Scientist: The target is a helix-hairpin-helix domain-containing protein from Lautropia: MKHAGEKMKDKVSGKASAVSGKTQSTTDASKAGITGKLDLNSASESELAQLPGIGEARAKAIVKGRPYTGKDDLKTKKIIPASVYDKIKDRVIAHQR

The starting nanobody, numbered sequentially, is: QVQLQESGGGLVQPGGSLRLSCAASGSIFSRAQMGWYRQDPGKGRELVALINSSGWINYAGSVKGRFTISRDNAKNTVYLEMSSLKPEDTAVYYCNALVQIRRGFYLEFWGQGTQVTVSS

Computed backbone of the complex, before any changes:
């Protein structure tokens, strides 16, 4: 998947060429209704640890608690506090196998 | 530029039926997991039904046996056939698409929603 202003017709990514505050800034995602999200069921620990309020320990807890039927399971399984969930809920999904 | 456009909502009496449609623009449909969610005032969005690109289907327990999700790849459209409707089904219904861009990372698209009202 390429960024930048090549053939945008077939791409799902956001803005052409200029990085949107480097790739998919929240501003560009809001305009297009497109949001890139980490899958709680398949993302790596290192990817999860980059989420706000998620460090190494919480990333490990997320992986240990798989599988998730929906992202709200992070709260119902008490994997993370509600305040942390509120910070990340718009950045994650739970894809079903 | 992917857009999801819902249609088919409206007012219906208890026990009635509605068919919701969600048309997808762009080239993502064949690879997408499509879904229907609904939202009551003051609550988060609740999963109603999912259909992935391989045809696997999942329903929320509250609608199983009453709702049917299906997809028509020729029309880039996903449907929700709702029958035996109850006042508790009253909500704004949203179409959702998940498209994998790499392992563990997805783009998520939402429609703007269509109101379903089941009045007793």
């Amino acid at each position: 998947m390429k960024h930048a202003g090549e053939k945008m017709k077939d791409k799902v990514s956001g803005k052409a060429s200029a990085v949107s505050g480097k790739t998919q800034s929240t501003t560009d995602a809001s305009k297009a209704g497109i949001t890139g999200k980490l899958d709680l069921n398949s993302a790596s620990e290192s990817e999860l640890a980059q989420l706000p309020g998620i460090g190494e320990a919480r990333a490990k807890a997320i992986v240990k608690g798989r599988p998730y039927t929906g992202k709200d399971d992070l709260k119902t399984k008490k994997i993370i506090p509600a305040s942390v969930y509120d910070k990340i809920k718009d950045r994650v999904i739970a894809h079903q196998r | 530029q992917v857009q999801l456009q819902e249609s088919g909502g409206g007012l219906v009496q208890p026990g009635g039926s509605l068919r919701l449609s969600c048309a997808a623009s762009g080239s993502i449909f064949s690879r997408a997991q499509m879904g229907w969610y609904r939202q009551d005032p003051g609550k988060g969005r609740e999963l109603v039904a999912l259909i992935n690109s391989s045809g696997w289907i999942n329903y929320a327990g509250s609608v199983k046996g009453r709702f049917t999700i299906s997809r028509d790849n020729a029309k880039n459209t996903v449907y929700l056939e709702m029958s035996s409707l109850k006042p508790e089904d009253t909500a704004v219904y949203y179409c959702n698409a998940l498209v994998q861009i790499r392992r563990g990372f997805y783009l998520e698209f939402w429609g703007q929603g269509t109101q379903v009202t089941v009045s007793s």

All structures and binding effects here are computed rather than measured.

What does Y106->L do in the nanobody's CDR3?

Colleague: Predicted binding is weaker. Y106 pairs its backbone with the target's K37, rests against target D39, I93 and H95, and hydrogen-bonds to H95. With leucine, the binder's placement becomes uncertain. Leucine has neither ring nor hydroxyl, so the site probably favors a side chain that combines packing with hydrogen bonding.

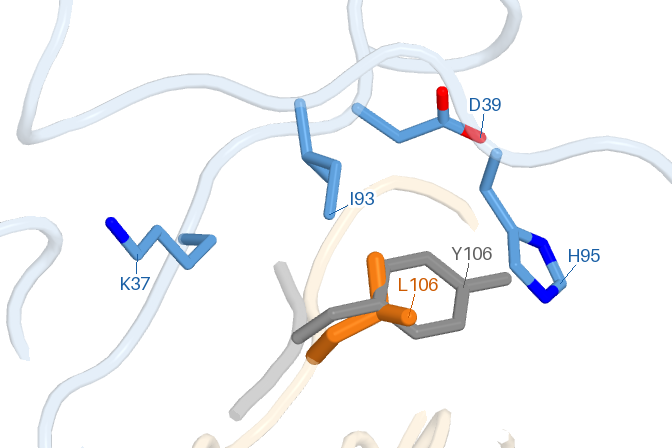
Y106->L beside target K37, D39, I93 and H95, with the old side chain gray, the new one orange and target residues blue. Dashes in these pictures mark polar contacts in a single prediction; the discussion ignores those that don't recur across predictions.

Scientist: What about L98->V + Y106->K + L107->S, all in CDR3?

Colleague: The modelled interaction gets much weaker. In the baseline, L98 sits against the target's I93, while L107 only grazes target T35 and G36. The mutant has no reliable pose. Losing the tyrosine may contribute, but the swaps can't be separated.

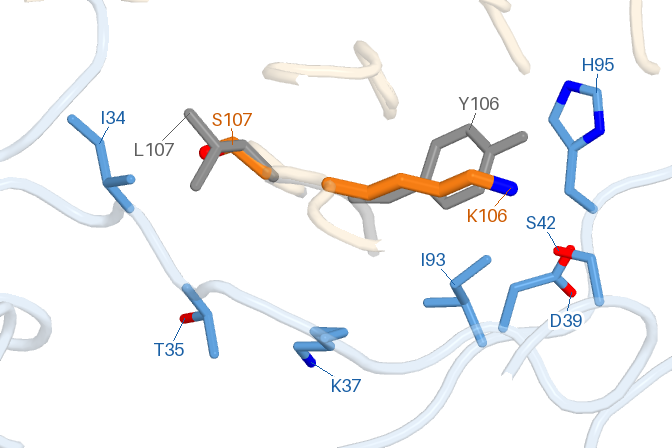
Y106->K and L107->S laid onto the earlier pose, near target K37, D39, I93 and H95.

Scientist: And L50->F + Y106->R + L107->W?

Colleague: That is expected to hurt badly. L50, in CDR2, lies against the target's Q96. This mutant adds bulk at 50 and 107 and a charge at 106, and no clear binding mode emerges to show which matters.

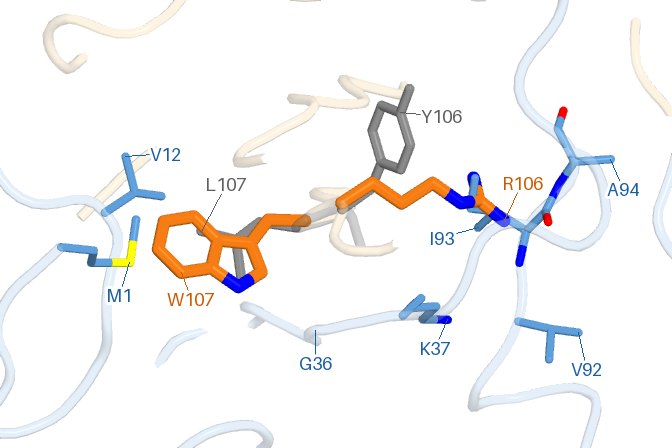
Y106->R and L107->W laid onto the earlier pose, near target G36, K37 and I93.

Scientist: How does L98->A fare alone?

Colleague: Predicted affinity decreases sharply, and the docking becomes doubtful. Alanine is probably too short to keep leucine's hydrophobic contact with the target's I93.

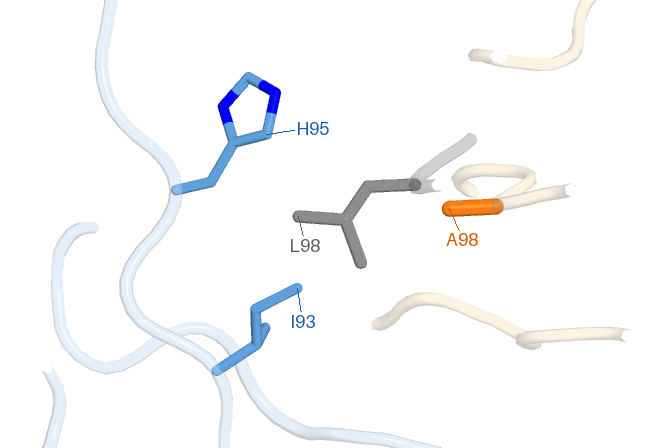
L98->A beside target I93 and H95.

Scientist: What happens with F109->W, at the end of CDR3?

Colleague: Predicted binding is about the same. F109 leans on the target's I34, whereas tryptophan finds no lasting partner. The pose shifts, and Q33 in the binder's CDR1 stops packing against target H95. The I34 contact seems dispensable, but the baseline stays.

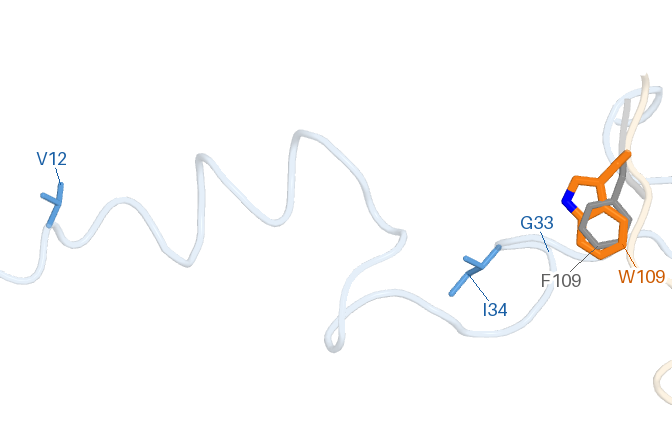
F109->W near target V12, G33 and I34.

Scientist: Take G104->T + Y106->D + L107->Y.

Colleague: Together they are predicted to weaken binding greatly, leaving no trustworthy pose. The backbone of G104 normally hydrogen-bonds to that of target D39. Threonine could crowd this pairing, and aspartate at 106 could repel D39, though neither swap is isolated here.

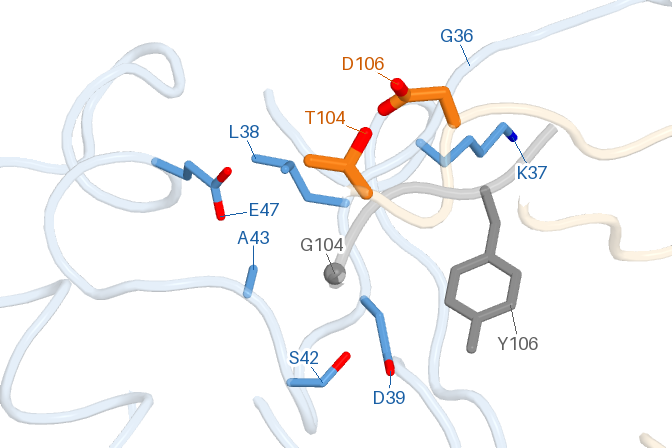
G104->T and Y106->D laid onto the earlier pose, near target K37, L38 and D39.

Scientist: What does E108->N do?

Colleague: It is expected to hurt a lot. This CDR3 glutamate makes a backbone hydrogen bond with the target's T35, and both packs against and forms a salt bridge with target K37. Asparagine is shorter and neutral, so it can't supply that charge pair, which may be why the binder no longer settles into place.

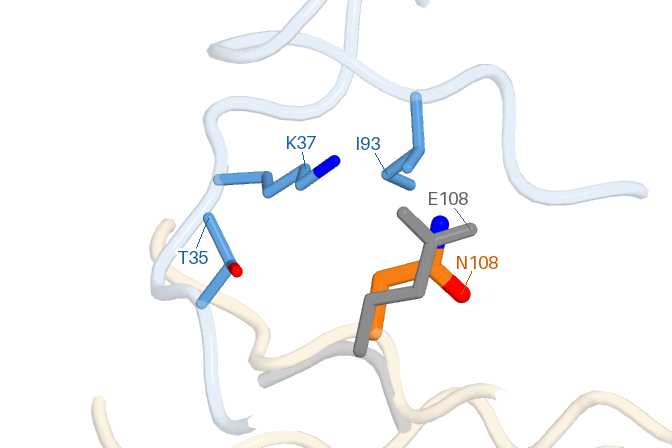
E108->N laid onto the earlier pose, near target T35, K37 and I93.

Scientist: And I101->Q, also in CDR3?

Colleague: Predicted affinity hardly changes, so the baseline stands. The pose moves, but neither residue keeps in touch with the target, which may explain why a polar side chain does as well as a hydrophobic one.

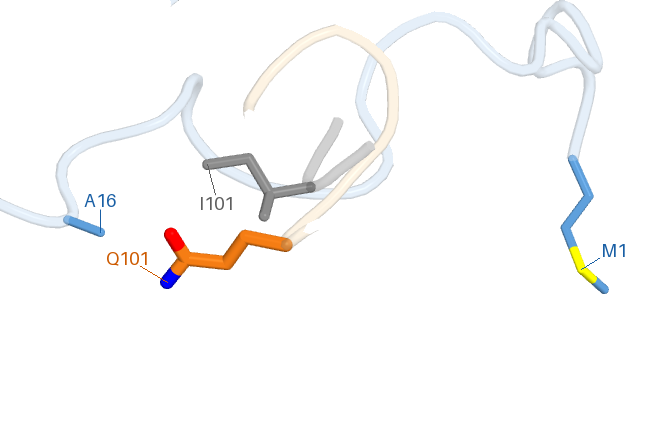
I101->Q with target M1 and A16.

Scientist: What about a larger side chain, L98->F?

Colleague: Predicted binding is far weaker, with no dependable placement. Since alanine also does poorly, the space beside the target's I93 seems to call for a particular size.

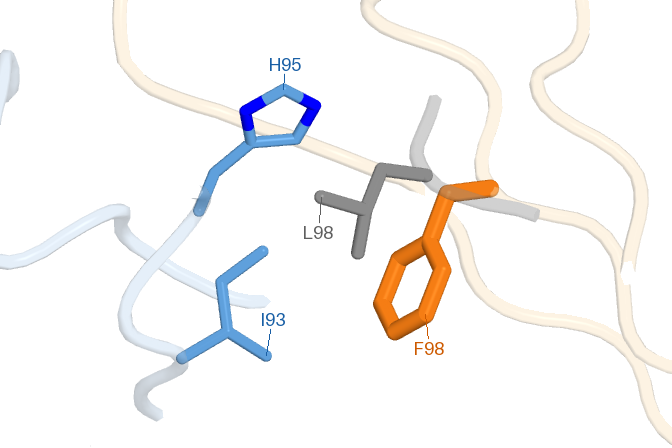
L98->F beside target I93 and H95.

Scientist: How about R31->I in CDR1?

Colleague: The modelled interaction is essentially unchanged. Neither side chain engages the target consistently, so the charge appears unimportant. The baseline keeps arginine.

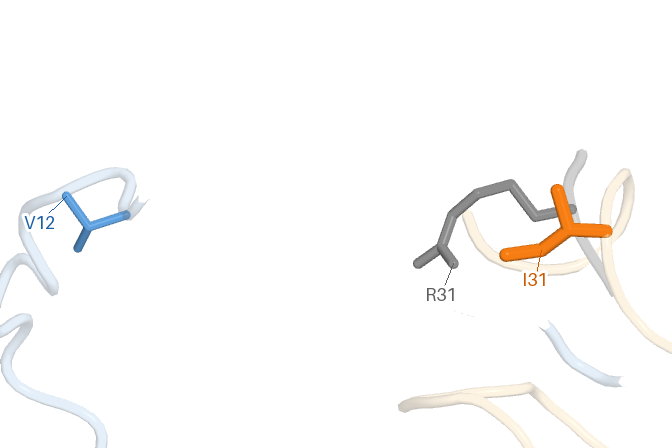
R31->I with target V12.

Scientist: What does L98->I give?

Colleague: A large drop in predicted affinity, and again an uncertain pose. Isoleucine matches leucine in size but branches closer to the backbone, so the fit against target I93 probably depends on shape too.

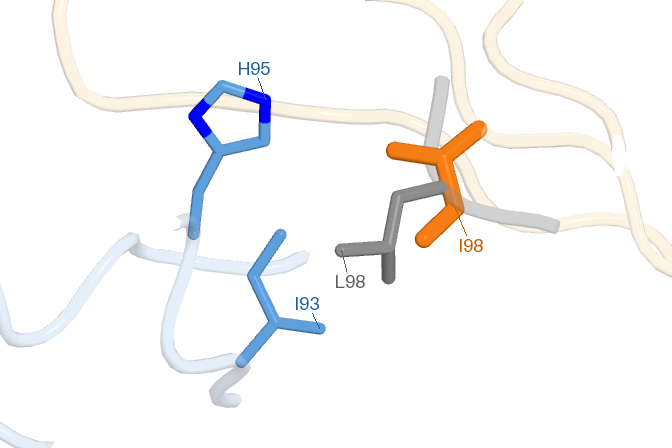
L98->I beside target I93 and H95.

Scientist: And R103->S in CDR3?

Colleague: It is predicted to weaken binding. Arginine only brushes the target's S42, S44 and E47, and in the shifted pose serine just grazes target K2. Such light contacts explain little, though a positive charge near E47 may be useful.

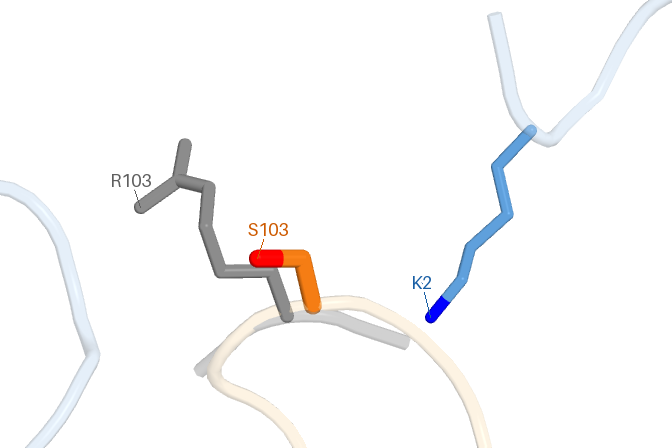
R103->S near target K2, with the old binder laid onto the new pose.

Scientist: What if the charge is reversed with E108->K?

Colleague: Predicted binding is much weaker, and the pose is unresolved. A lysine would face the target's K37 with a like charge. Together with the asparagine result, this suggests the salt bridge matters.

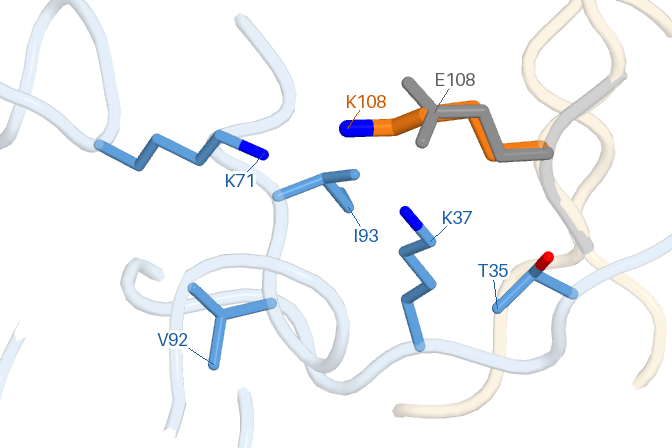
E108->K laid onto the earlier pose, near target T35, K37 and K71.

Scientist: How does R31->V + N58->H + L107->Y do?

Colleague: Predicted affinity increases, and this mutant becomes the baseline. The pose shifts. In CDR2, H58 now rests on the target's T69, where asparagine had no regular partner. Y107 lies against target A29, I34 and G36, going beyond leucine's light touch, while V31 stays out of contact. The rings may add useful packing, but no single swap can take the credit.

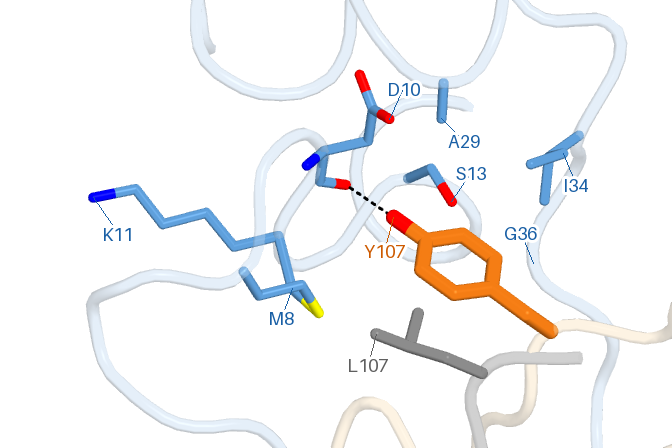
L107->Y near target A29, I34 and G36.

Scientist: On that baseline, what does F105->L do in CDR3?

Colleague: The modelled interaction gets stronger, so leucine is carried forward. In the baseline, F105 touches the target's L38 and E47. After a shift in pose, L105 nestles along target G36, K37 and L38. Phenylalanine reaches those same residues in the starting design, so the contacts are only a partial explanation. A smaller, more flexible hydrophobic side chain may fit this stretch more easily.

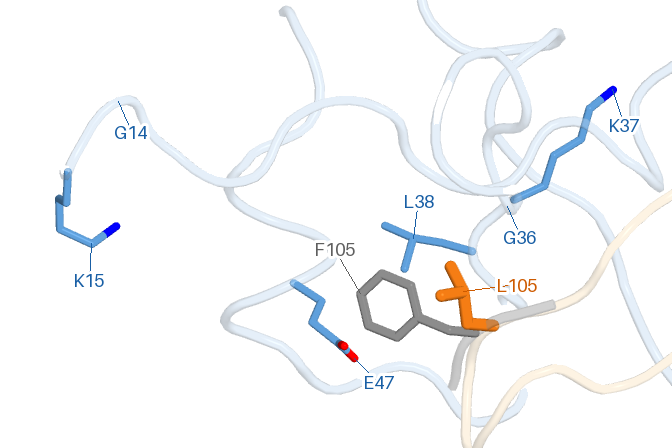
F105->L near target G36, K37, L38 and E47.

Scientist: What about G104->K?

Colleague: It is expected to hurt substantially. Lysine keeps the backbone pairing with target D39, contacts target S42, A43 and E47, and forms a salt bridge with E47. The binder's E108 also gains one with target K71. But the pose moves, glycine's backbone hydrogen bond to S42 disappears, and the binder's R102 loses its own bridge to E47. Lysine seems to displace an existing partner, and the loop may need glycine's compactness.

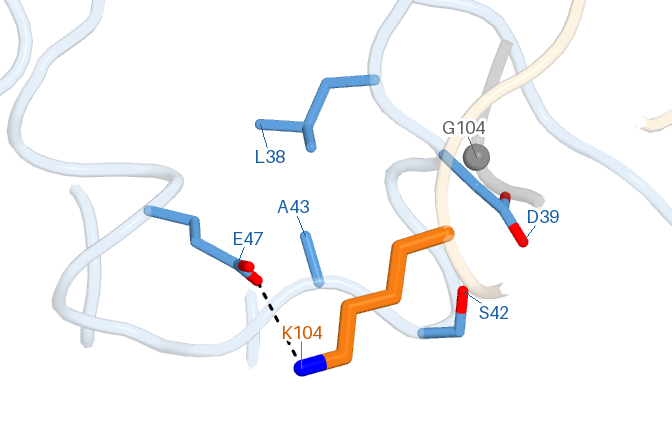
G104->K beside target D39, S42, A43 and E47.

Scientist: And Q33->H + R103->P + Y107->R?

Colleague: Predicted affinity decreases steeply. H33 still touches the target's H95 but lacks glutamine's packing and hydrogen bond with target Q96. P103 skims target E47 rather than S42, and R107 gives up tyrosine's contacts with target I34, T35 and G36. As the pose shifts, CDR2 lets go too: N52 and W56 lose target Q96, and H58 loses T69. That wider loss may account for the result, though I can't pin it on one swap.

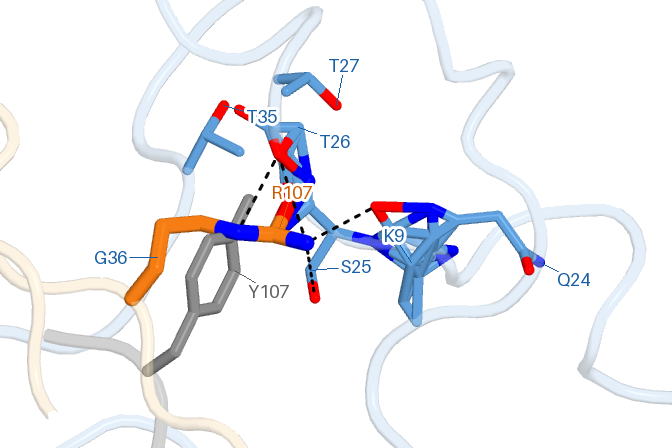
Y107->R with target residues including T35 and G36.

Scientist: What does Y107->Q do on its own?

Colleague: It is predicted to strengthen binding, and glutamine is kept. Tyrosine covers the target's I34, T35 and G36, whereas glutamine, in a shifted pose, only brushes T35. The contacts don't explain the gain, but they suggest that a ring is unnecessary here.

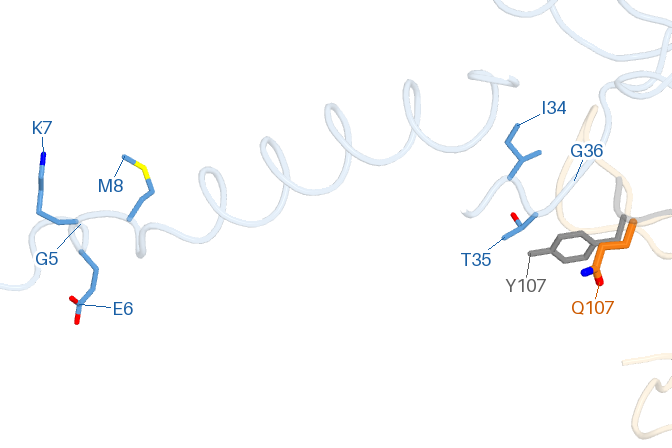
Y107->Q near target I34, T35 and G36.

Scientist: Which design comes out best overall?

Colleague: That one, carrying R31->V + N58->H + F105->L + L107->Q relative to the start. Its predicted binding is far stronger than the starting nanobody's, and its interface is modelled with confidence.

Its sequence is: QVQLQESGGGLVQPGGSLRLSCAASGSIFSVAQMGWYRQDPGKGRELVALINSSGWIHYAGSVKGRFTISRDNAKNTVYLEMSSLKPEDTAVYYCNALVQIRRGLYQEFWGQGTQVTVSS

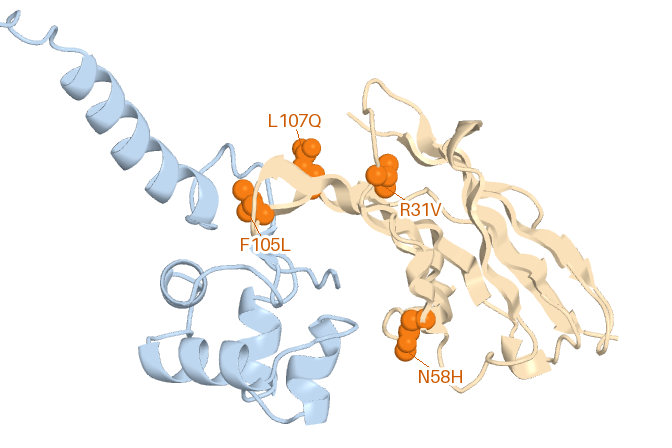
The whole final complex, with the target pale blue, the binder pale orange and side chains that differ from the start as orange spheres.

Scientist: So what does this target want from a binder?

Colleague: The predictions favor a CDR3 that runs along the target's K37 to D39 strand, pairing backbones through G104 and Y106. They favor glycine at 104, leucine over phenylalanine at 105, and tyrosine at 106 to pack around target I93 and hydrogen-bond to H95. Position 98 prefers leucine's particular shape against I93. Position 108 prefers glutamate opposite target K37, while R102 pairs with target E47.

Outside CDR3, the binder's A32 and Q33 rest on target H95, N52 and W56 hold Q96, and H58 meets T69, although these positions aren't tested singly. There appears to be more freedom at 31, 101 and 109, and glutamine suits 107 with little contact.

The predictions argue against resizing or reshaping L98, replacing Y106, removing or reversing the charge on E108, trimming R103 to serine, or putting lysine at 104, where new contacts come at the expense of established ones.